# Tuning a minibinder along a strand of a Rid family hydrolase

A tyrosine, the only aromatic residue in the site, stood out from a beta strand of the target, a Rid family hydrolase from Phenylobacterium sp. Loops flanked that strand, and a helix lay beside it.

Target sequence: PAGSEMLYVSGITPELVPGAPAATPYGDTKTQTISVLKRIEGILKGQGYGWEDVVMMRVLLVGDPAKGGAMDFAGMMEGYNSIYATLTKKPARITSQVAGLVRPGMYAEIEVQAAKPPPK

Starting minibinder, 70 residues: GPDDDYVDRYVFVVPSDDEEAGRSALRAALAIARAFLEASEEDPDDPYGVRITIERDDKGYTSITVDVTQ

The two are predicted to dock like this:
Amino acid sequence: PAGSEMLYVSGITPELVPGAPAATPYGDTKTQTISVLKRIEGILKGQGYGWEDVVMMRVLLVGDPAKGGAMDFAGMMEGYNSIYATLTKKPARITSQVAGLVRPGMYAEIEVQAAKPPPK
Amino acid sequence: GPDDDYVDRYVFVVPSDDEEAGRSALRAALAIARAFLEASEEDPDDPYGVRITIERDDKGYTSITVDVTQ
Repeated sequence: PAGSEMLYVSGITPELVPGAPAATPYGDTKTQTISVLKRIEGILKGQGYGWEDVVMMRVLLVGDPAKGGAMDFAGMMEGYNSIYATLTKKPARITSQVAGLVRPGMYAEIEVQAAKPPPK
Repeated sequence: GPDDDYVDRYVFVVPSDDEEAGRSALRAALAIARAFLEASEEDPDDPYGVRITIERDDKGYTSITVDVTQ
């Protein structure tokens, strides 16, 4: 029978921004989304996958104090579209607001699943 | 297998310092392995082989890979 290849990437959080103010050590939501996606890109590449192999994306957002505690969905979408605006295959995506992530100042965490096509 | 050279592969990547994520990924990997070994009991003339590999990279991530052969 035909086999399958699947990749499950645990939730990935952003990197610290060098030189950032102490109040926003990971930057704004757009910056954090781009940081997370770059980390995920490295993991995908290391496993022989590309962005068009991603079939599911779960995005967790935290409210931004600079926006009155509202989640910055537009900033997240700007980061997402830095990858996906030019791709024809896009993942199913769920975006939810949560009360917080593992460290103060983190506003975005992204989990993905990727799959390769079945054998021909 | 007879005409199928395809090997199923399931990979879980977690941050190495996230013990909960690591335990969850390992549990999922073992569940996959059990399912294939149980399928081998139903067709013992063409059994599956299963290999689980755990590797830690130098970038702070751990991969758990389930390779299925037949």

Every structure and outcome here came from a model's prediction rather than an experiment.

The binder's first strand ran alongside the target's, with binder Arg9, Val11 and Val13 making backbone hydrogen bonds along target Ser4, Met6, Tyr8 and Ser10. Side chains alternate between the faces of a strand. On one face, binder Tyr10, Phe12 and Val14 met target Met6, Tyr8 and Ser10; on the other, binder Val11 and Val13 met target Leu7 and Ile43.

Each candidate was made from the template, the best design so far, and compared with it. Mutations were carried forward only when their candidate became the template.

## 1. D8L/Y61L

D8L/Y61L left the binder holding the target about as tightly, by prediction, and the template stayed. Binder Leu8 gave up aspartate's hydrogen bond to the backbone of target Ser4. On the binder's third strand, Leu61 kept tyrosine's contact with target Ile43 but lost Ile12. Binder Tyr6 left target Pro119 and gained a backbone hydrogen bond with Gly3, which may have compensated.

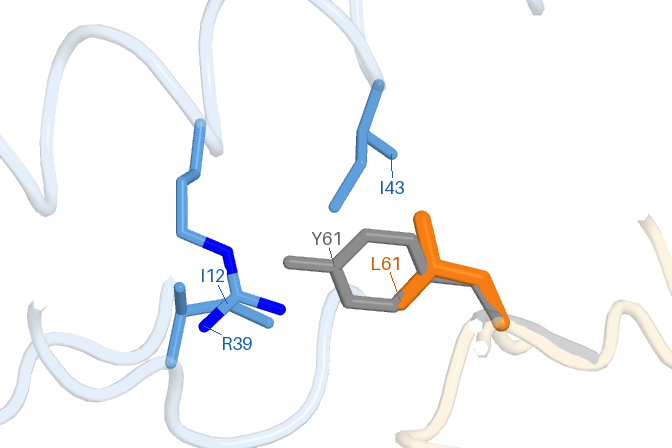
Y61L beside target Ile12, Arg39 and Ile43, with the old side chain gray, the new one orange and target residues blue. Here and below, any dashes link polar atoms that lie close in one sampled model; the text goes by what most predictions agree on, which may be fewer bonds.

## 2. A21K/Y61R

The A21K/Y61R variant's predicted affinity sank below the template's. Ala21, in the binder's first helix, had grazed target Ser10, while binder Tyr61 had rested against target Ile12 and Ile43. Arginine's charge may suit those isoleucines poorly, but the variant could not be placed reliably.

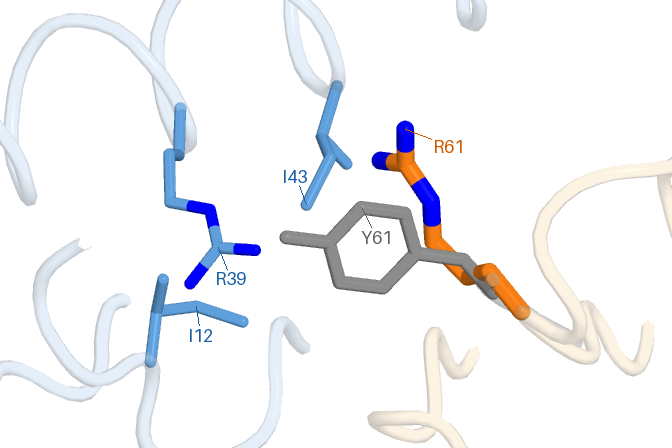
Y61R, overlaid on the template's pose, near target Ile12, Arg39 and Ile43.

## 3. P15M

Carrying P15M, the modelled complex appeared more stable, and this candidate became the template. Pro15, at the end of the binder's first strand, had only brushed target Ser10 and Gly11. Methionine reached target Ile12, and binder Asp8 also settled against target Ser4. A long, flexible, nonpolar side chain plausibly suited the isoleucine on this loop.

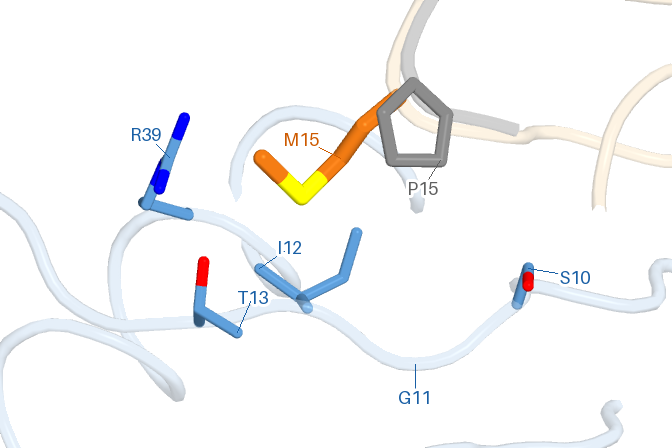
P15M beside target Ser10, Gly11, Ile12, Thr13 and Arg39.

## 4. D5E/Y6F/V14Y

Variant D5E/Y6F/V14Y showed a gain in computed affinity and became the template. Binder position 5 had no lasting target contact before or after. Binder Phe6 stayed against target Glu5 and Pro119 but, lacking tyrosine's hydroxyl, lost the hydrogen bond to that glutamate. Binder Tyr14 touched target Ser10 less than valine had. These contacts did not explain the gain.

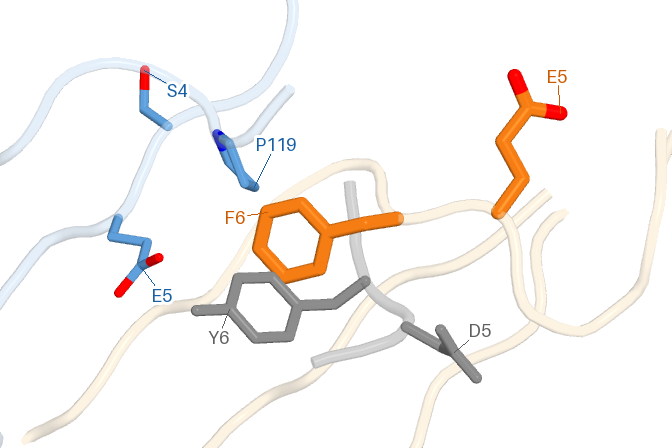
Y6F and D5E with target Ser4, Glu5 and Pro119.

## 5. V7I/R9Y/F12M

V7I/R9Y/F12M was predicted to leave the binder attached far less tightly. In the template, binder Val7 had skimmed target Gly3 and Ser4, binder Arg9 had paired with the target's backbone, and binder Phe12 had leaned on target Tyr8. No dependable pose emerged, and the mutations' effects could not be separated.

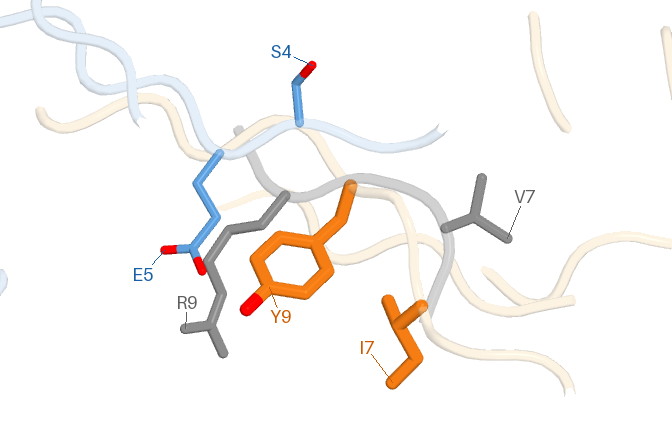
R9Y and V7I, overlaid on the template's pose, near target Ser4 and Glu5.

## 6. R9K/F12I/Y14S

The R9K/F12I/Y14S variant's expected affinity fell below the template's. Binder Lys9 kept the backbone pairing and added contact with target Glu5. Binder Ile12 still met target Tyr8, and binder Ser14 remained at the fringe of target Ser10. Contacts near the binder's N-terminus even grew, so the loss had no obvious source, though the missing aromatic rings may have mattered.

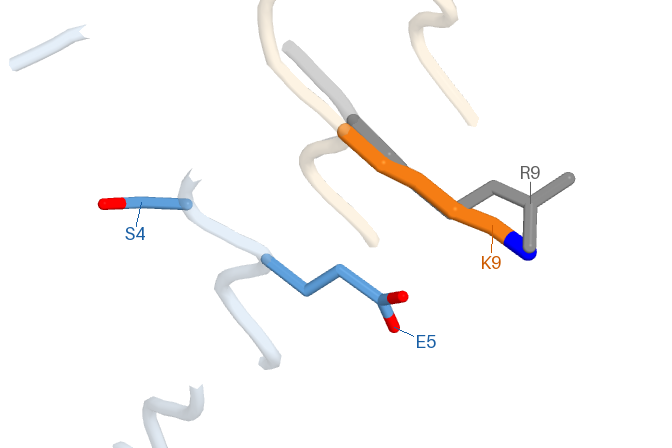
R9K beside target Ser4 and Glu5.

## 7. F6H/V11I/A21E

With F6H/V11I/A21E, the complex appeared far less stable in the prediction. Binder His6 lay against target Ala2, whereas phenylalanine had covered Glu5 and Pro119. Binder Ile11 kept target Leu7 and added Gln47, and binder Glu21 pressed on target Ser10.

Elsewhere, binder Arg9 gained a salt bridge with target Glu5, but binder Asp8 lost its hydrogen bond and Met15 lost target Ile12. The new contacts may have come at the expense of more useful ones.

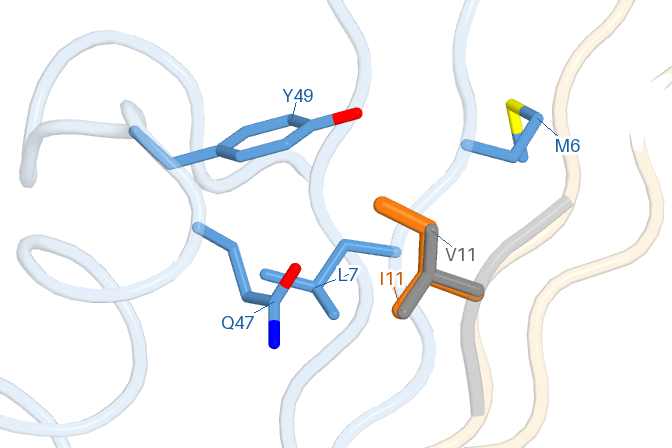
V11I among target Met6, Leu7, Gln47 and Tyr49.

## 8. R9Y

R9Y on its own brought a large loss in predicted affinity. Binder Tyr9 preserved the backbone bonds to target Ser4 and Met6 and added packing against Glu5, so no vanished contact accounted for it. One inference is that arginine's positive charge helped near the target's glutamate, even without a steady salt bridge. This mutation could also have contributed to candidate 5's result.

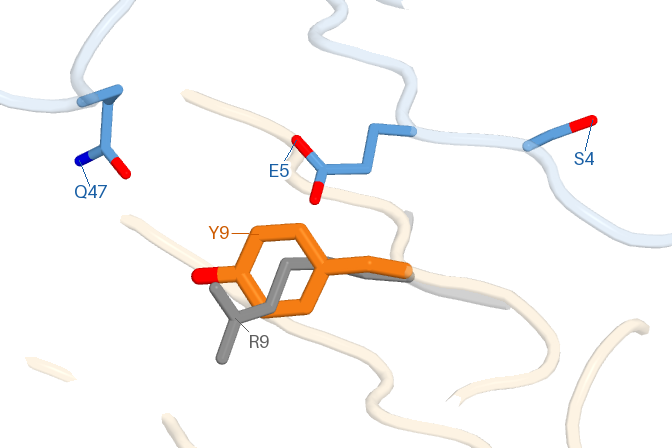
R9Y with target Ser4, Glu5 and Gln47.

## 9. D8E/F12L

D8E/F12L left the binder gripping far less tightly, as modelled. Binder Asp8 had hydrogen-bonded to the backbone of target Ser4, and binder Phe12 had lain against target Tyr8. These mutations preserved charge and hydrophobicity, so reach or shape may have mattered, but there was no trustworthy pose to check.

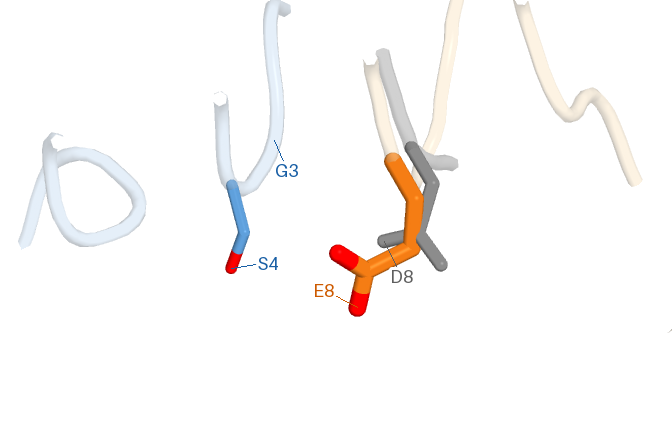
D8E near target Gly3 and Ser4.

## 10. F6G/Y14Q

The F6G/Y14Q variant's computed affinity dropped far below the template's, and its placement was uncertain. Glycine removed the binder ring that had covered target Glu5 and Pro119, and it also tends to loosen strands. Binder Tyr14 had scarcely met target Ser10, but its replacement could have shared in the loss.

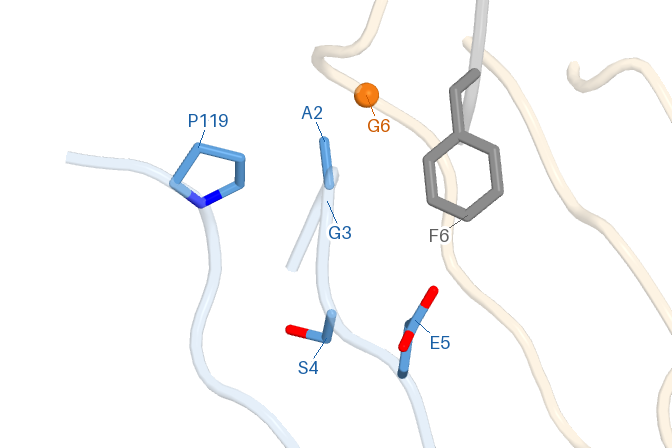
F6G beside target Ala2, Gly3, Ser4, Glu5 and Pro119.

## 11. V11Y/V13F/M15A

Carrying V11Y/V13F/M15A, the predicted complex looked far less stable and had no convincing arrangement. The binder's valines had fitted against target Leu7 and Ile43 within the paired stretch, where aromatic rings may have been too bulky. Alanine also lacked the length with which binder Met15 had reached target Ile12.

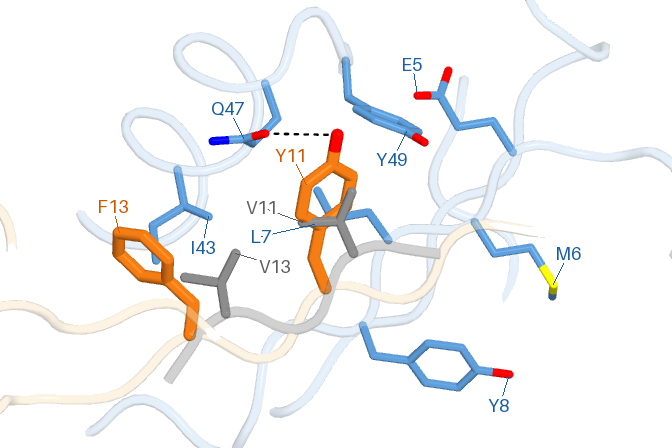
V13F and V11Y among target residues including Leu7, Tyr8, Ile43 and Gln47.

## 12. E5D/F6Y/M15P

Variant E5D/F6Y/M15P, which restored three starting residues, registered a loss in modelled affinity. Binder Asp5 made no steady contact, while binder Tyr6 regained its hydrogen bond to target Glu5 and added Pro118. Binder Pro15 this time touched target Ile12, as methionine had. The contacts left the loss unexplained, and suggested that merely reaching Ile12 was not methionine's whole advantage.

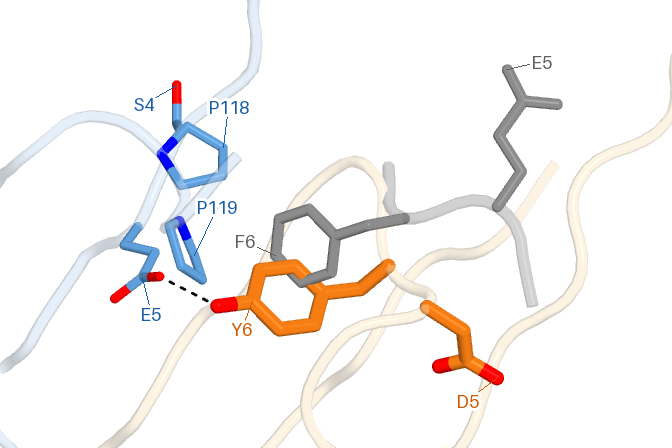
F6Y and E5D with target Ser4, Glu5, Pro118 and Pro119.

## 13. R9L/F12W/Y14S

R9L/F12W/Y14S was expected to leave binding far weaker. Leucine removed the binder's charge near target Glu5, tryptophan enlarged the ring that had faced target Tyr8, and serine shortened the side chain near target Ser10. Any of these could have hurt, and the new contacts could not be read with confidence.

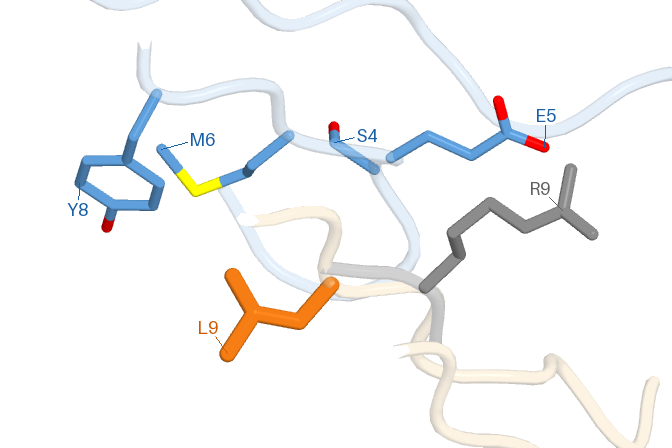
R9L near target Ser4, Glu5, Met6 and Tyr8.

## 14. A28K/Q70N

The A28K/Q70N variant's predicted affinity rose far above the template's, and it became the new template. Neither binder position 28, in the first helix, nor 70, at the C-terminus, touched the target steadily before or after. Direct contacts therefore offered no explanation. An effect on the binder's fold or overall charge was possible, with neither mutation singled out.

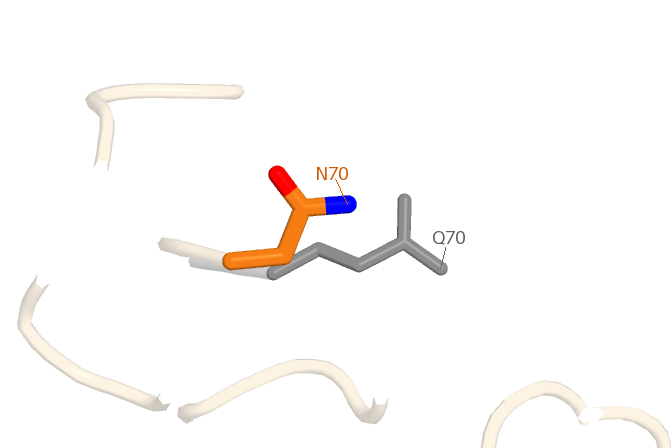
Q70N, with no target residue near enough to draw.

## 15. V11A/Y14H/A21F

Bearing V11A/Y14H/A21F, the computed complex appeared far less stable than the template's. Binder Ala11 kept its backbone bonds but no longer reached target Leu7. Binder His14 grazed target Ser10 as tyrosine had, and binder Phe21 now packed against that serine. Losing valine's hydrophobic contact was a plausible cause, even though binder Val13 picked up target Leu7 and Gln47.

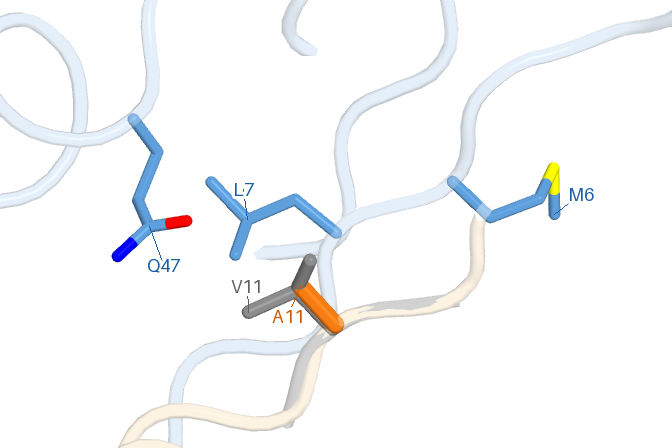
V11A beside target Met6, Leu7 and Gln47.

## 16. V13F/M15I/Y61L

Variant V13F/M15I/Y61L gave a large loss in expected affinity. Binder Phe13 retained its backbone bonds and target Ile43 while spreading onto Leu7, Val9 and Gln47, and binder Ile15 still met target Ile12. Binder Leu61 stayed on target Ile43 but lost the hydrogen bond that Tyr61 by now made to target Arg39.

Y61L had been tolerated in candidate 1, before that bond appeared. The bond may have become important, or phenylalanine's extra contacts may have reflected crowding.

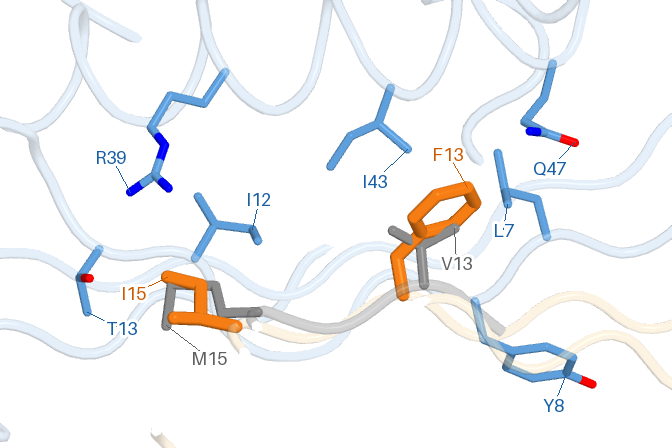
V13F and M15I among target residues including Leu7, Ile12, Arg39, Ile43 and Gln47.

## 17. R9H/Y61V

By prediction, R9H/Y61V left the binder holding on far less tightly, with no reliable pose. Histidine is mostly neutral, so it probably could not supply binder Arg9's charge. Valine had neither the reach of binder Tyr61 toward target Ile43 nor its hydroxyl for target Arg39.

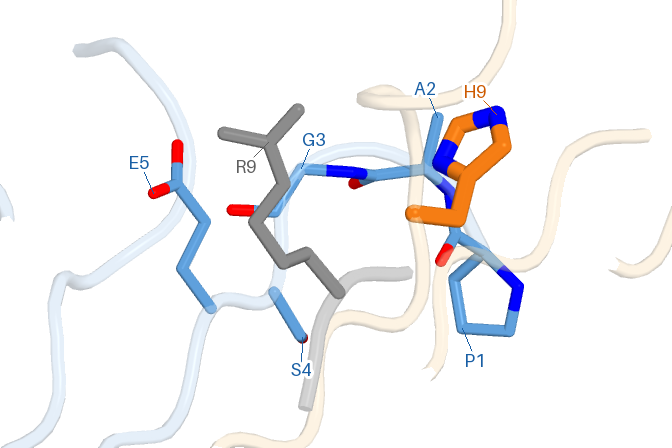
R9H, overlaid on the template's pose, near target Pro1 through Glu5.

## 18. V7N/F12Y/S63T

The V7N/F12Y/S63T variant's modelled affinity sank far below the template's. Binder Asn7 lost the backbone hydrogen bond that valine made with target Gly3 in this template, and binder Phe6 slipped off target Glu5. Binder Tyr12 still met target Tyr8, and binder Thr63, like serine, only brushed target Gln47. Asparagine favors strands less than valine does, so this end of the pairing may have frayed.

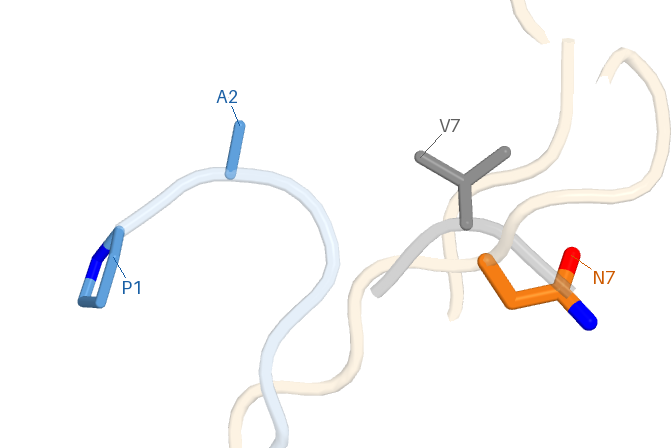
V7N near target Pro1 and Ala2.

## What this target wants from a binder

The best design was candidate 14, which carried D5E/Y6F/V14Y/P15M/A28K/Q70N and was predicted to bind far better than the start, with a confidently modelled interface.

Final sequence: GPDDEFVDRYVFVYMSDDEEAGRSALRKALAIARAFLEASEEDPDDPYGVRITIERDDKGYTSITVDVTN

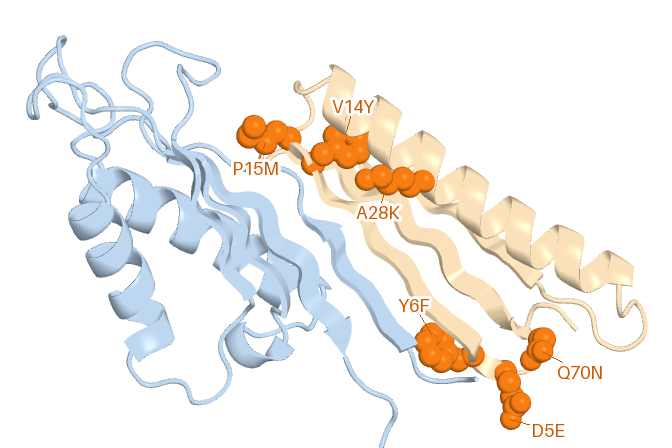
The whole final complex, with the target pale blue, the binder pale orange and side chains that differ from the start as orange spheres.

The predictions favor a binder strand that pairs with the target from Gly3 to Ser10, through the backbones of binder Val7, Arg9, Val11 and Val13. They favor compact, branched valines facing target Leu7 and Ile43, and arginine at binder position 9, near target Glu5. Aromatic rings supply further packing: binder Phe6 on target Gly3 and Glu5, binder Phe12 on target Tyr8, and binder Tyr10, never varied, on target Met6. At the far end, they favor a flexible, nonpolar Met15 on the binder against target Ile12, and binder Tyr61 spanning target Ile43 and Arg39.

Only Met15 over proline and Arg9 over tyrosine were established by single mutations. With less certainty, the predictions argue against resizing the central valines, replacing Phe12, or putting poor strand formers at binder positions 6 and 7. They also favor keeping binder Lys28 and Asn70 together, although neither lay in the interface. Added contacts alone were a poor guide to predicted affinity.